Q: The target is the S23 ribosomal protein from Bacteroidota: MDAMEYKYSFEKLEVWNDARNLVKMIYLQTDNFPEKERFGLSSQMQRAAVSIVSNIAEGVSRSSVKEKIRFVELAYGSLMELYCQLYVSVDLDYLTPDTFTLIKAEIDKIANKANALKRSFIKQLNDSTIKQLNRYNALRN

The starting design is a 66-residue minibinder: SRAAAVQNVNRRVFGMLDSMISSEEFRRALDLLEEAIDALMGGASDEVFDDAIRKANDYLDEWASR

Here is the predicted structure of the unmutated complex.
Amino acid sequence: MDAMEYKYSFEKLEVWNDARNLVKMIYLQTDNFPEKERFGLSSQMQRAAVSIVSNIAEGVSRSSVKEKIRFVELAYGSLMELYCQLYVSVDLDYLTPDTFTLIKAEIDKIANKANALKRSFIKQLNDSTIKQLNRYNALRN
Amino acid sequence: SRAAAVQNVNRRVFGMLDSMISSEEFRRALDLLEEAIDALMGGASDEVFDDAIRKANDYLDEWASR
């Protein structure tokens, strides 16, 4: 019973949960795309969406803060790839402009939160270095 | 001082974020900074420490000139 309440650190992140929701939205919409796209645009968009979720989880799980930053950047790249594919979907009349607007709002939220997460990791690196230098100076002075 | 040299490299590396920079460029700079910190904290010889600082500053100078 209590073991069912354990959560890995990434499960608590709003950005990770928002990305899960985005995956659901993408699968829902791409199910309506023409069958010819099943292994084309539909598959590509689904892969990009899942990559966002996967890269966030992997980054947070790494012990190296430099690796955390790298994976958040990979997730952001996948988010931008998906965003471009949404434009293509509208251009091909697979997606209505109204649906595009709804999905874009989710993408914007994820982009903002991913950038905030990256900034927090960058701050963590800088703070760690400053702390080490202060200790070094105190011990040798 | 050695600590001041590392502080200066640190400031320069995180200052790169004020410009448009690729993930790879920033990561390379972070790796060079880490080498300098490791040399400082490990009590490296003057040759090893000075080399770490020189490599970091050379990269930062090269990047800034682009």
């Amino acid at each position: 019973m209590d073991a069912m309440e354990y959560k890995y650190s990434f499960e608590k992140l709003e950005v990770w949960n928002d990305a899960r929701n985005l995956v659901k939205m993408i699968y829902l919409q791409t199910d309506n795309f023409p069958e010819k796209e099943r292994f084309g645009l539909s598959s590509q968009m689904q892969r990009a969406a899942v990559s966002i979720v996967s890269n966030i989880a992997e980054g947070v799980s790494r012990s190296s803060v430099k690796e955390k930053i790298r994976f958040v950047e990979l997730a952001y790249g996948s988010l931008m790839e998906l965003y471009c594919q949404l434009y293509v979907s509208v251009d091909l009349d697979y997606l209505t402009p109204d649906t595009f607007t709804l999905i874009k709002a989710e993408i914007d939220k994820i982009a903002n939160k991913a950038n905030a997460l990256k900034r927090s990791f960058i701050k963590q690196l800088n703070d760690s270095t400053i702390k080490q230098l202060n200790r070094y100076n105190a011990l040798r002075n | 001082s050695r600590a001041a040299a590392v502080q200066n490299v640190n400031r320069r590396v995180f200052g790169m974020l004020d410009s448009m920079i690729s993930s790879e460029e920033f990561r390379r700079a972070l790796d060079l900074l880490e080498e300098a910190i490791d040399a400082l904290m490990g009590g490296a010889s003057d040759e090893v420490f000075d080399d770490a600082i020189r490599k970091a500053n050379d990269y930062l100078d090269e990047w800034a000139s682009r």

Where do they meet?

A: On a helical site. Binder helix 1 lies along the target's I122, L125, N126, T129, L133 and Y136. Helix 2 shares part of that stretch and also reaches the target's charged K66, R70 and E73. All structures and outcomes here are computed, and none rests on an experiment. Each candidate is compared with the parent sequence, meaning the best design so far, and replacements are always in the binder.

Q: What does I37→Q do?

A: It is predicted to be harmful. I37, on helix 2, rests against the target's T129, and with glutamine the binder cannot be placed reliably. A polar amide may be a poor substitute for a branched hydrocarbon here.

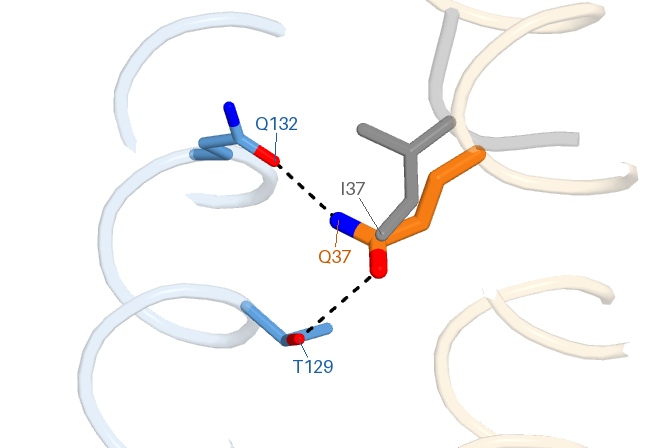
I37→Q is shown near target T129 and Q132, with the old side chain gray, the new one orange and target residues blue. Here and below, any dashes link polar atoms that lie close in one sampled model; the text goes by what most predictions agree on, which may be fewer bonds.

Q: And S23→Y?

A: It comes out level in the prediction. Serine, on helix 2, hydrogen-bonds to the target's E73, whereas tyrosine leans on I69 and E73. The added packing may offset the lost bond. Ties leave the parent sequence unchanged.

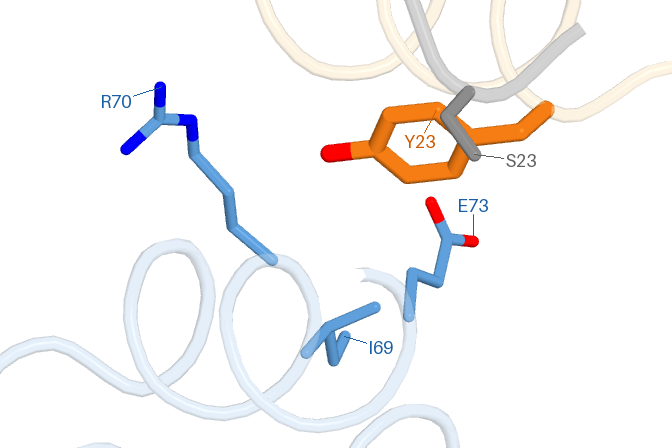
S23→Y is shown with target I69, R70 and E73.

Q: How about R2→E + D31→P?

A: This candidate falls far behind in the prediction, with no dependable binding mode. R2 only grazes the target's Y136, while D31 forms a salt bridge with K66. Proline removes that charge and tends to break helices, making it the likelier cause, though neither replacement is tested alone.

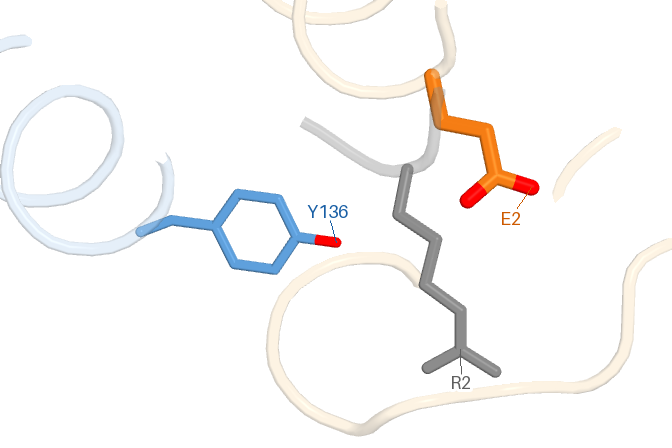
R2→E is shown beside target Y136.

Q: What happens with S23→T + L40→K?

A: The pair is predicted to be very harmful, leaving the docking uncertain. Threonine retains a hydroxyl like the one serine offers the target's E73, but lysine puts a charge where leucine lies against Y136. Losing that hydrophobic contact is a plausible explanation, though the effects cannot be separated.

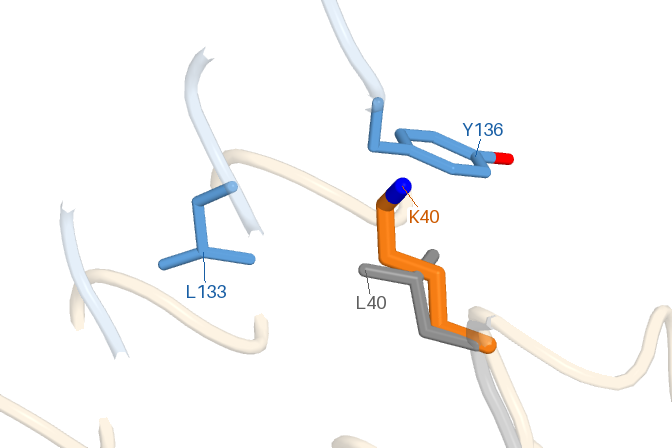
L40→K is overlaid on the parent sequence's pose near target L133 and Y136.

Q: What about L17→K?

A: It is predicted to be harmless, with no gain. Leucine on helix 1 touches the target's I122, and lysine finds no lasting partner, so that contact seems dispensable.

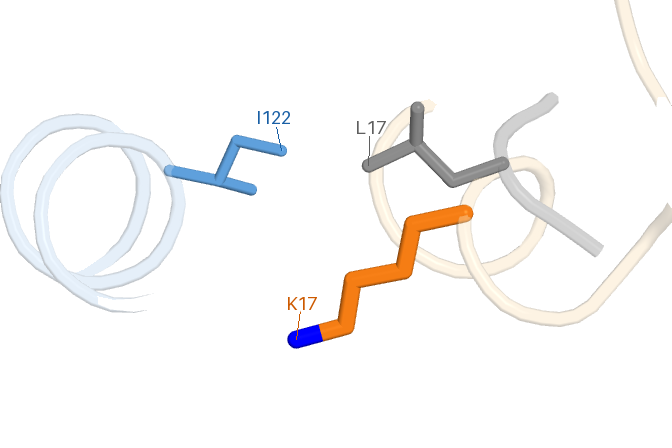
L17→K is shown next to target I122.

Q: How does F14→I + D31→E fare?

A: It comes out far behind in the prediction, and no convincing complex emerges. F14, on helix 1, spans the target's I122, L125 and N126, a patch the smaller isoleucine may not cover. Glutamate keeps the charge that pairs with target K66 but changes its reach, so either replacement could contribute.

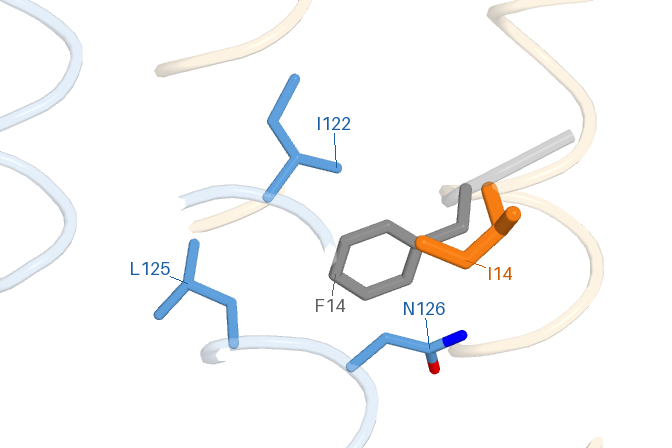
F14→I is overlaid on the parent sequence's pose beside target I122, L125 and N126.

Q: And S23→R + R27→W?

A: Together they are predicted to be neutral. R23 trades serine's hydrogen bond for a salt bridge with the target's E73, but sits near the positive R70. W27 lies against target K66, I69 and R70, giving up arginine's hydrogen bond to the K66 backbone and its like-charge encounter with R70. The repulsion may simply have moved.

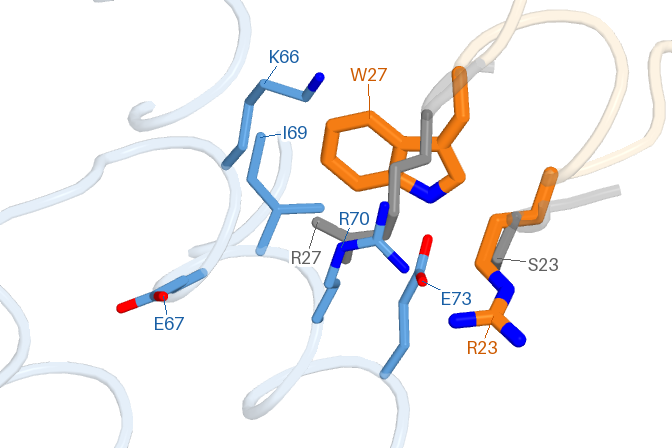
S23→R + R27→W is shown among target K66, I69, R70 and E73.

Q: What comes of L30→F + D31→L?

A: The prediction is about even. Phenylalanine keeps leucine's contacts with the target's K66 and L125 and adds T129, while binder N10 switches from touching T129 to hydrogen-bonding with it. L31 loses the K66 salt bridge, which is apparently either minor or compensated.

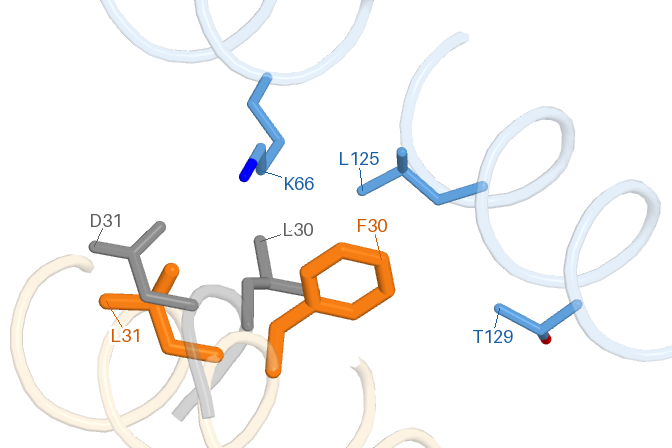
L30→F + D31→L is shown with target K66, L125 and T129.

Q: What does I37→E do?

A: It is predicted to be very harmful, and the binder finds no trustworthy placement. A carboxylate replaces the hydrocarbon against the target's T129. Alongside the glutamine result, this suggests that polarity is costly here and negative charge more so.

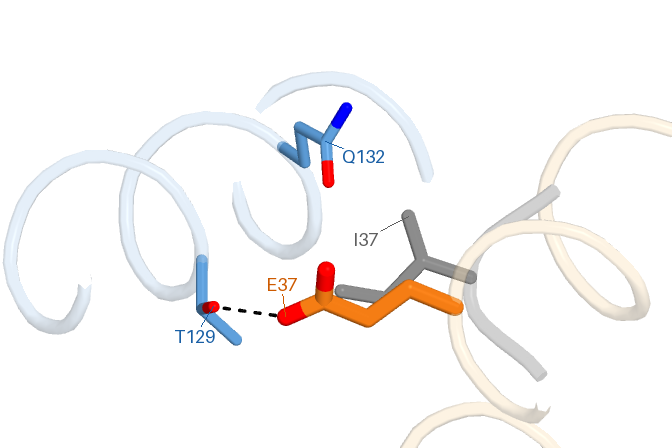
I37→E is shown near target T129 and Q132.

Q: And L30→Y?

A: This is predicted to be harmless, but no improvement. Like phenylalanine, tyrosine keeps the target's K66 and L125 and reaches T129, which again hydrogen-bonds with binder N10. There appears to be room for a ring.

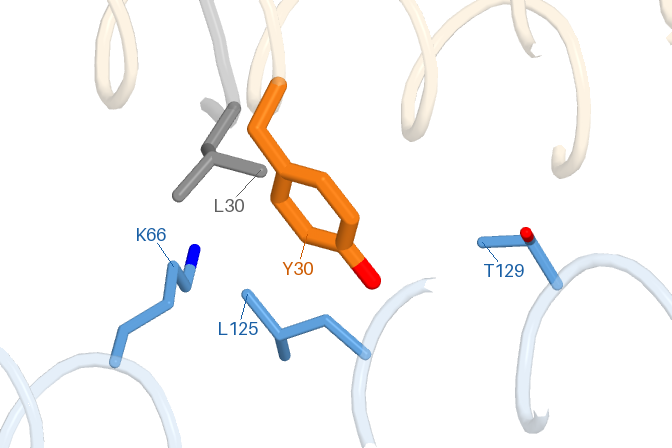
L30→Y is shown against target K66, L125 and T129.

Q: How about E34→R?

A: It lands far behind in the prediction, without a credible docked structure. E34, on helix 2, forms a salt bridge with the target's K66, and reversing the charge probably turns attraction into repulsion.

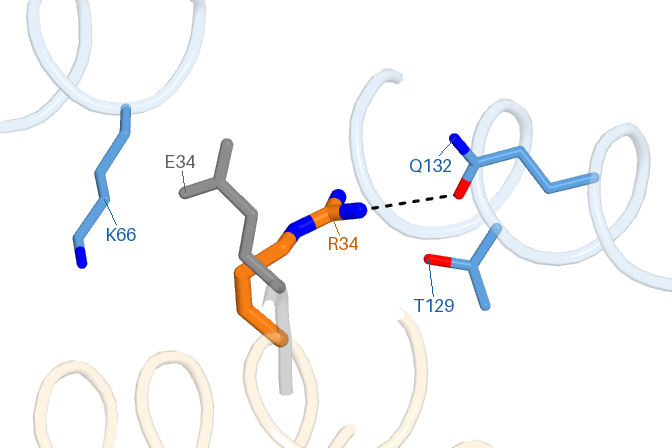
E34→R is shown with target K66, T129 and Q132.

Q: What happens with M41→H?

A: The replacement is predicted to be harmful. Methionine on helix 2 lies against the target's Y136, and with histidine the arrangement becomes uncertain. A rigid, more polar ring may fit that tyrosine less well than a flexible nonpolar chain.

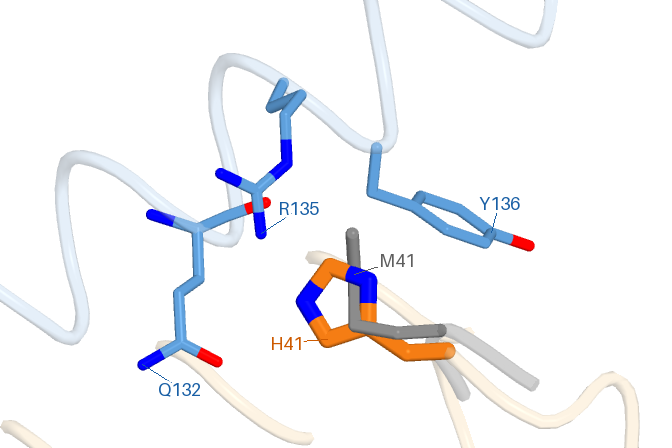
M41→H is shown near target Q132, R135 and Y136.

Q: And L30→Q?

A: It comes out behind in the prediction, with no reliable placement. Leucine, phenylalanine and tyrosine all sit against the target's K66 and L125, so glutamine probably offers too little nonpolar surface.

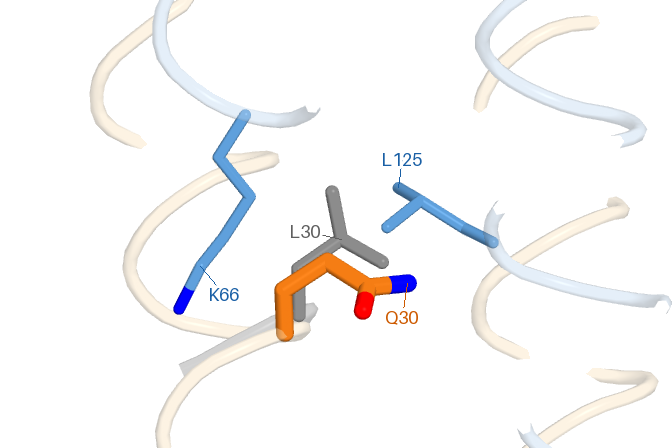
L30→Q is shown beside target K66 and L125.

Q: What does R27→H do?

A: It comes out ahead in the prediction and becomes the parent sequence. Arginine hydrogen-bonds to the target's K66 backbone but brings positive charge close to R70. Histidine, mostly uncharged, rests on target I69 and R70 and hydrogen-bonds to E73. Less repulsion and the new bond plausibly both help.

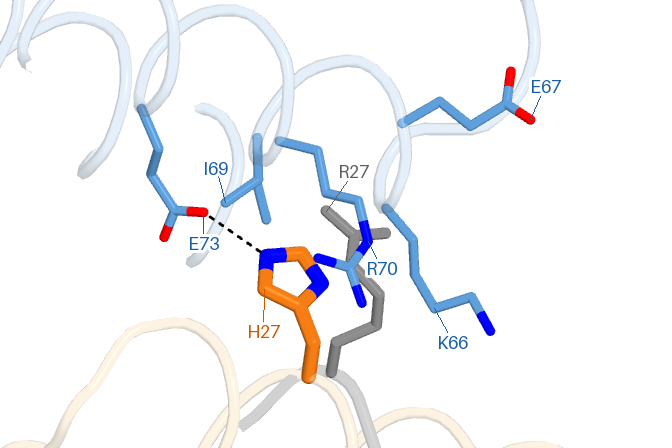
R27→H is shown among target K66, I69, R70 and E73.

Q: How does H27→Y + L40→W fare?

A: It is predicted to be very harmful, so H27 and L40 stay. Tyrosine still touches the target's R70 and bonds to its backbone, but loses I69 and E73. W40 keeps target Y136, adds a backbone hydrogen bond with it, and reaches L133 and N137. Binder I37 gains L133, while A3, Q7 and N10 lose their packing against the target. The lost E73 bond or tryptophan's bulk nudging helix 1 could be responsible.

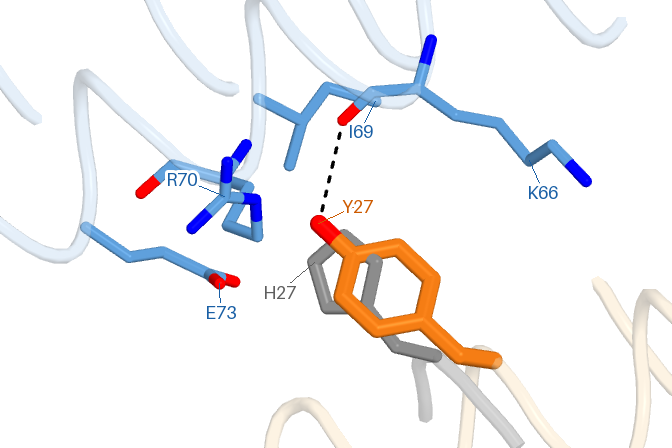
H27→Y is shown with target K66, I69, R70 and E73.

Q: What about A3→L?

A: It is predicted to be helpful and is carried forward. Alanine, early in helix 1, touches the target's Y136, while leucine reaches L133 and N137 instead. Binder M41 also gains L133, though Q7 loses it, and binder N10 and I37 stop resting on T129. Better hydrophobic cover of L133 may outweigh those losses.

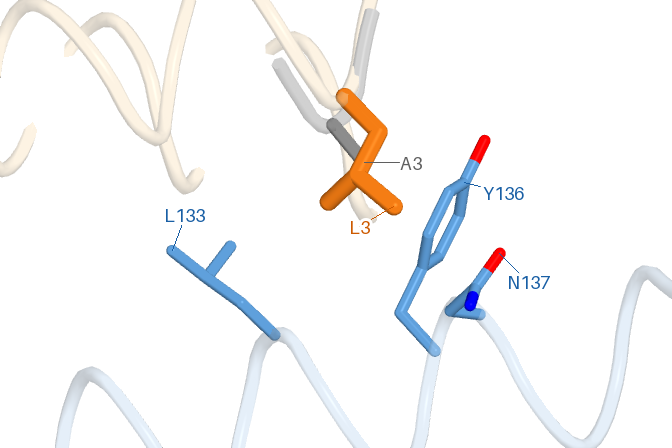
A3→L is shown near target L133, Y136 and N137.

Q: And H27→W + W63→L?

A: This candidate comes out ahead in the prediction, and both replacements enter the parent sequence. W27 retains the target's I69, R70 and the E73 hydrogen bond and adds contact with K66, although binder D31 loses its salt bridge. Position 63, on helix 3, has no lasting target contact either way. The contacts point toward W27, but its share is not isolated.

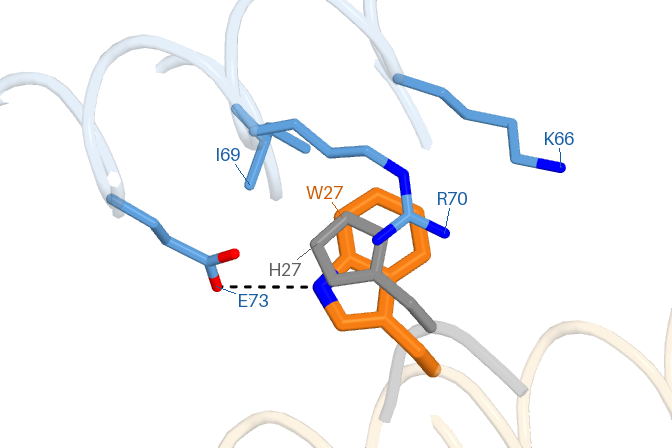
H27→W is shown against target K66, I69, R70 and E73.

Q: What comes of N57→Q?

A: It is predicted to be neutral and is not kept. Neither amide engages the target steadily from helix 3, which fits the lack of change.

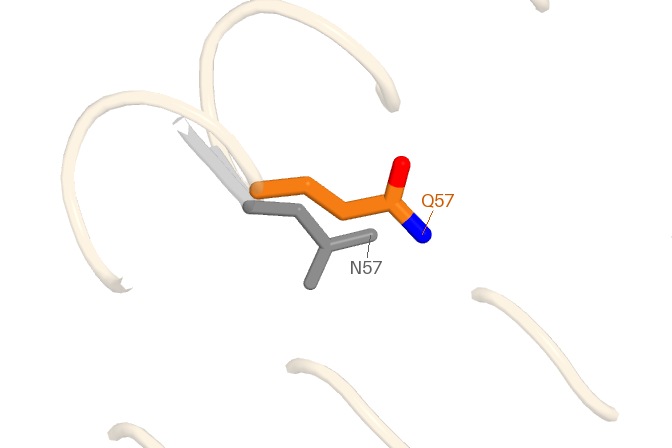
N57→Q is shown with no target residue close enough to draw.

Q: What does S23→Y do in this parent sequence?

A: Here it is predicted to be harmful, so serine stays. Tyrosine again loses the hydrogen bond to the target's E73, but now touches only E73, without I69. Binder W27 may occupy the space that earlier allowed compensation.

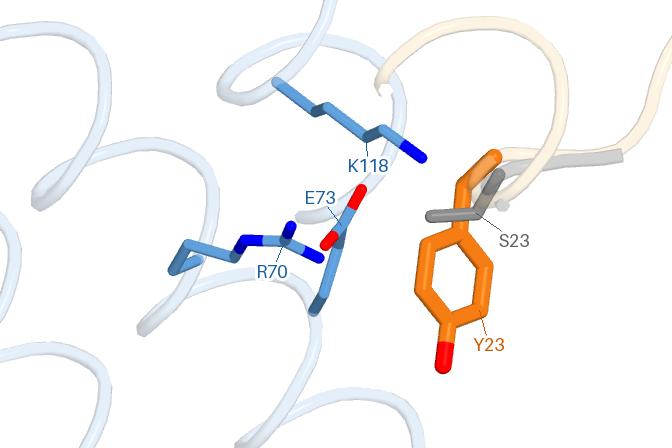
S23→Y is shown near target R70, E73 and K118.

Q: Which design is best overall?

A: The one carrying A3→L + R27→W + W63→L, which comes out far ahead of the start in the prediction and has a confidently modelled interface: SRLAAVQNVNRRVFGMLDSMISSEEFWRALDLLEEAIDALMGGASDEVFDDAIRKANDYLDELASR

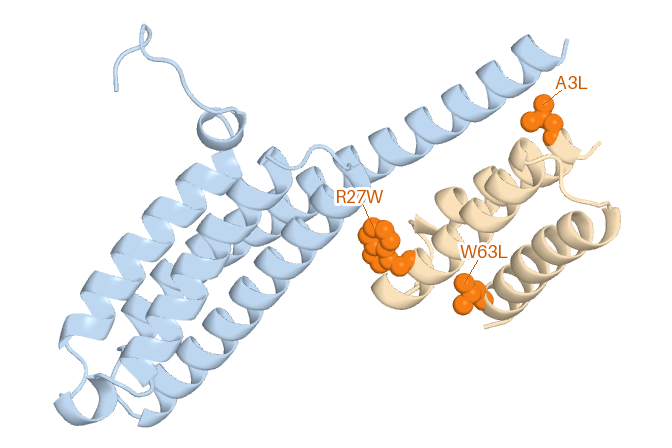
The whole complex is shown with the target pale blue, the binder pale orange and side chains that differ from the start as orange spheres.

Q: What does this target want from a binder?

A: The predictions favor hydrophobic coverage from two helices: binder F14 over the target's I122 and L125, and binder L3, V6, L40 and M41 around L133 and Y136. Position 30 suits leucine or an aromatic ring, and binder N10 keeps a hydrogen bond to target N126. At the charged patch, they favor binder E34 opposite K66, a small serine at 23, and an uncharged ring at 27 that covers target I69 and R70 while hydrogen-bonding to E73. The contacts of binder L17 and D31 look less important.

They disfavor glutamine at 30, glutamine or glutamate in place of I37, histidine at 41 and positive charge at 34. Proline within helix 2, a smaller residue at 14, and lysine or tryptophan at 40 also look risky, though that evidence comes only from paired replacements.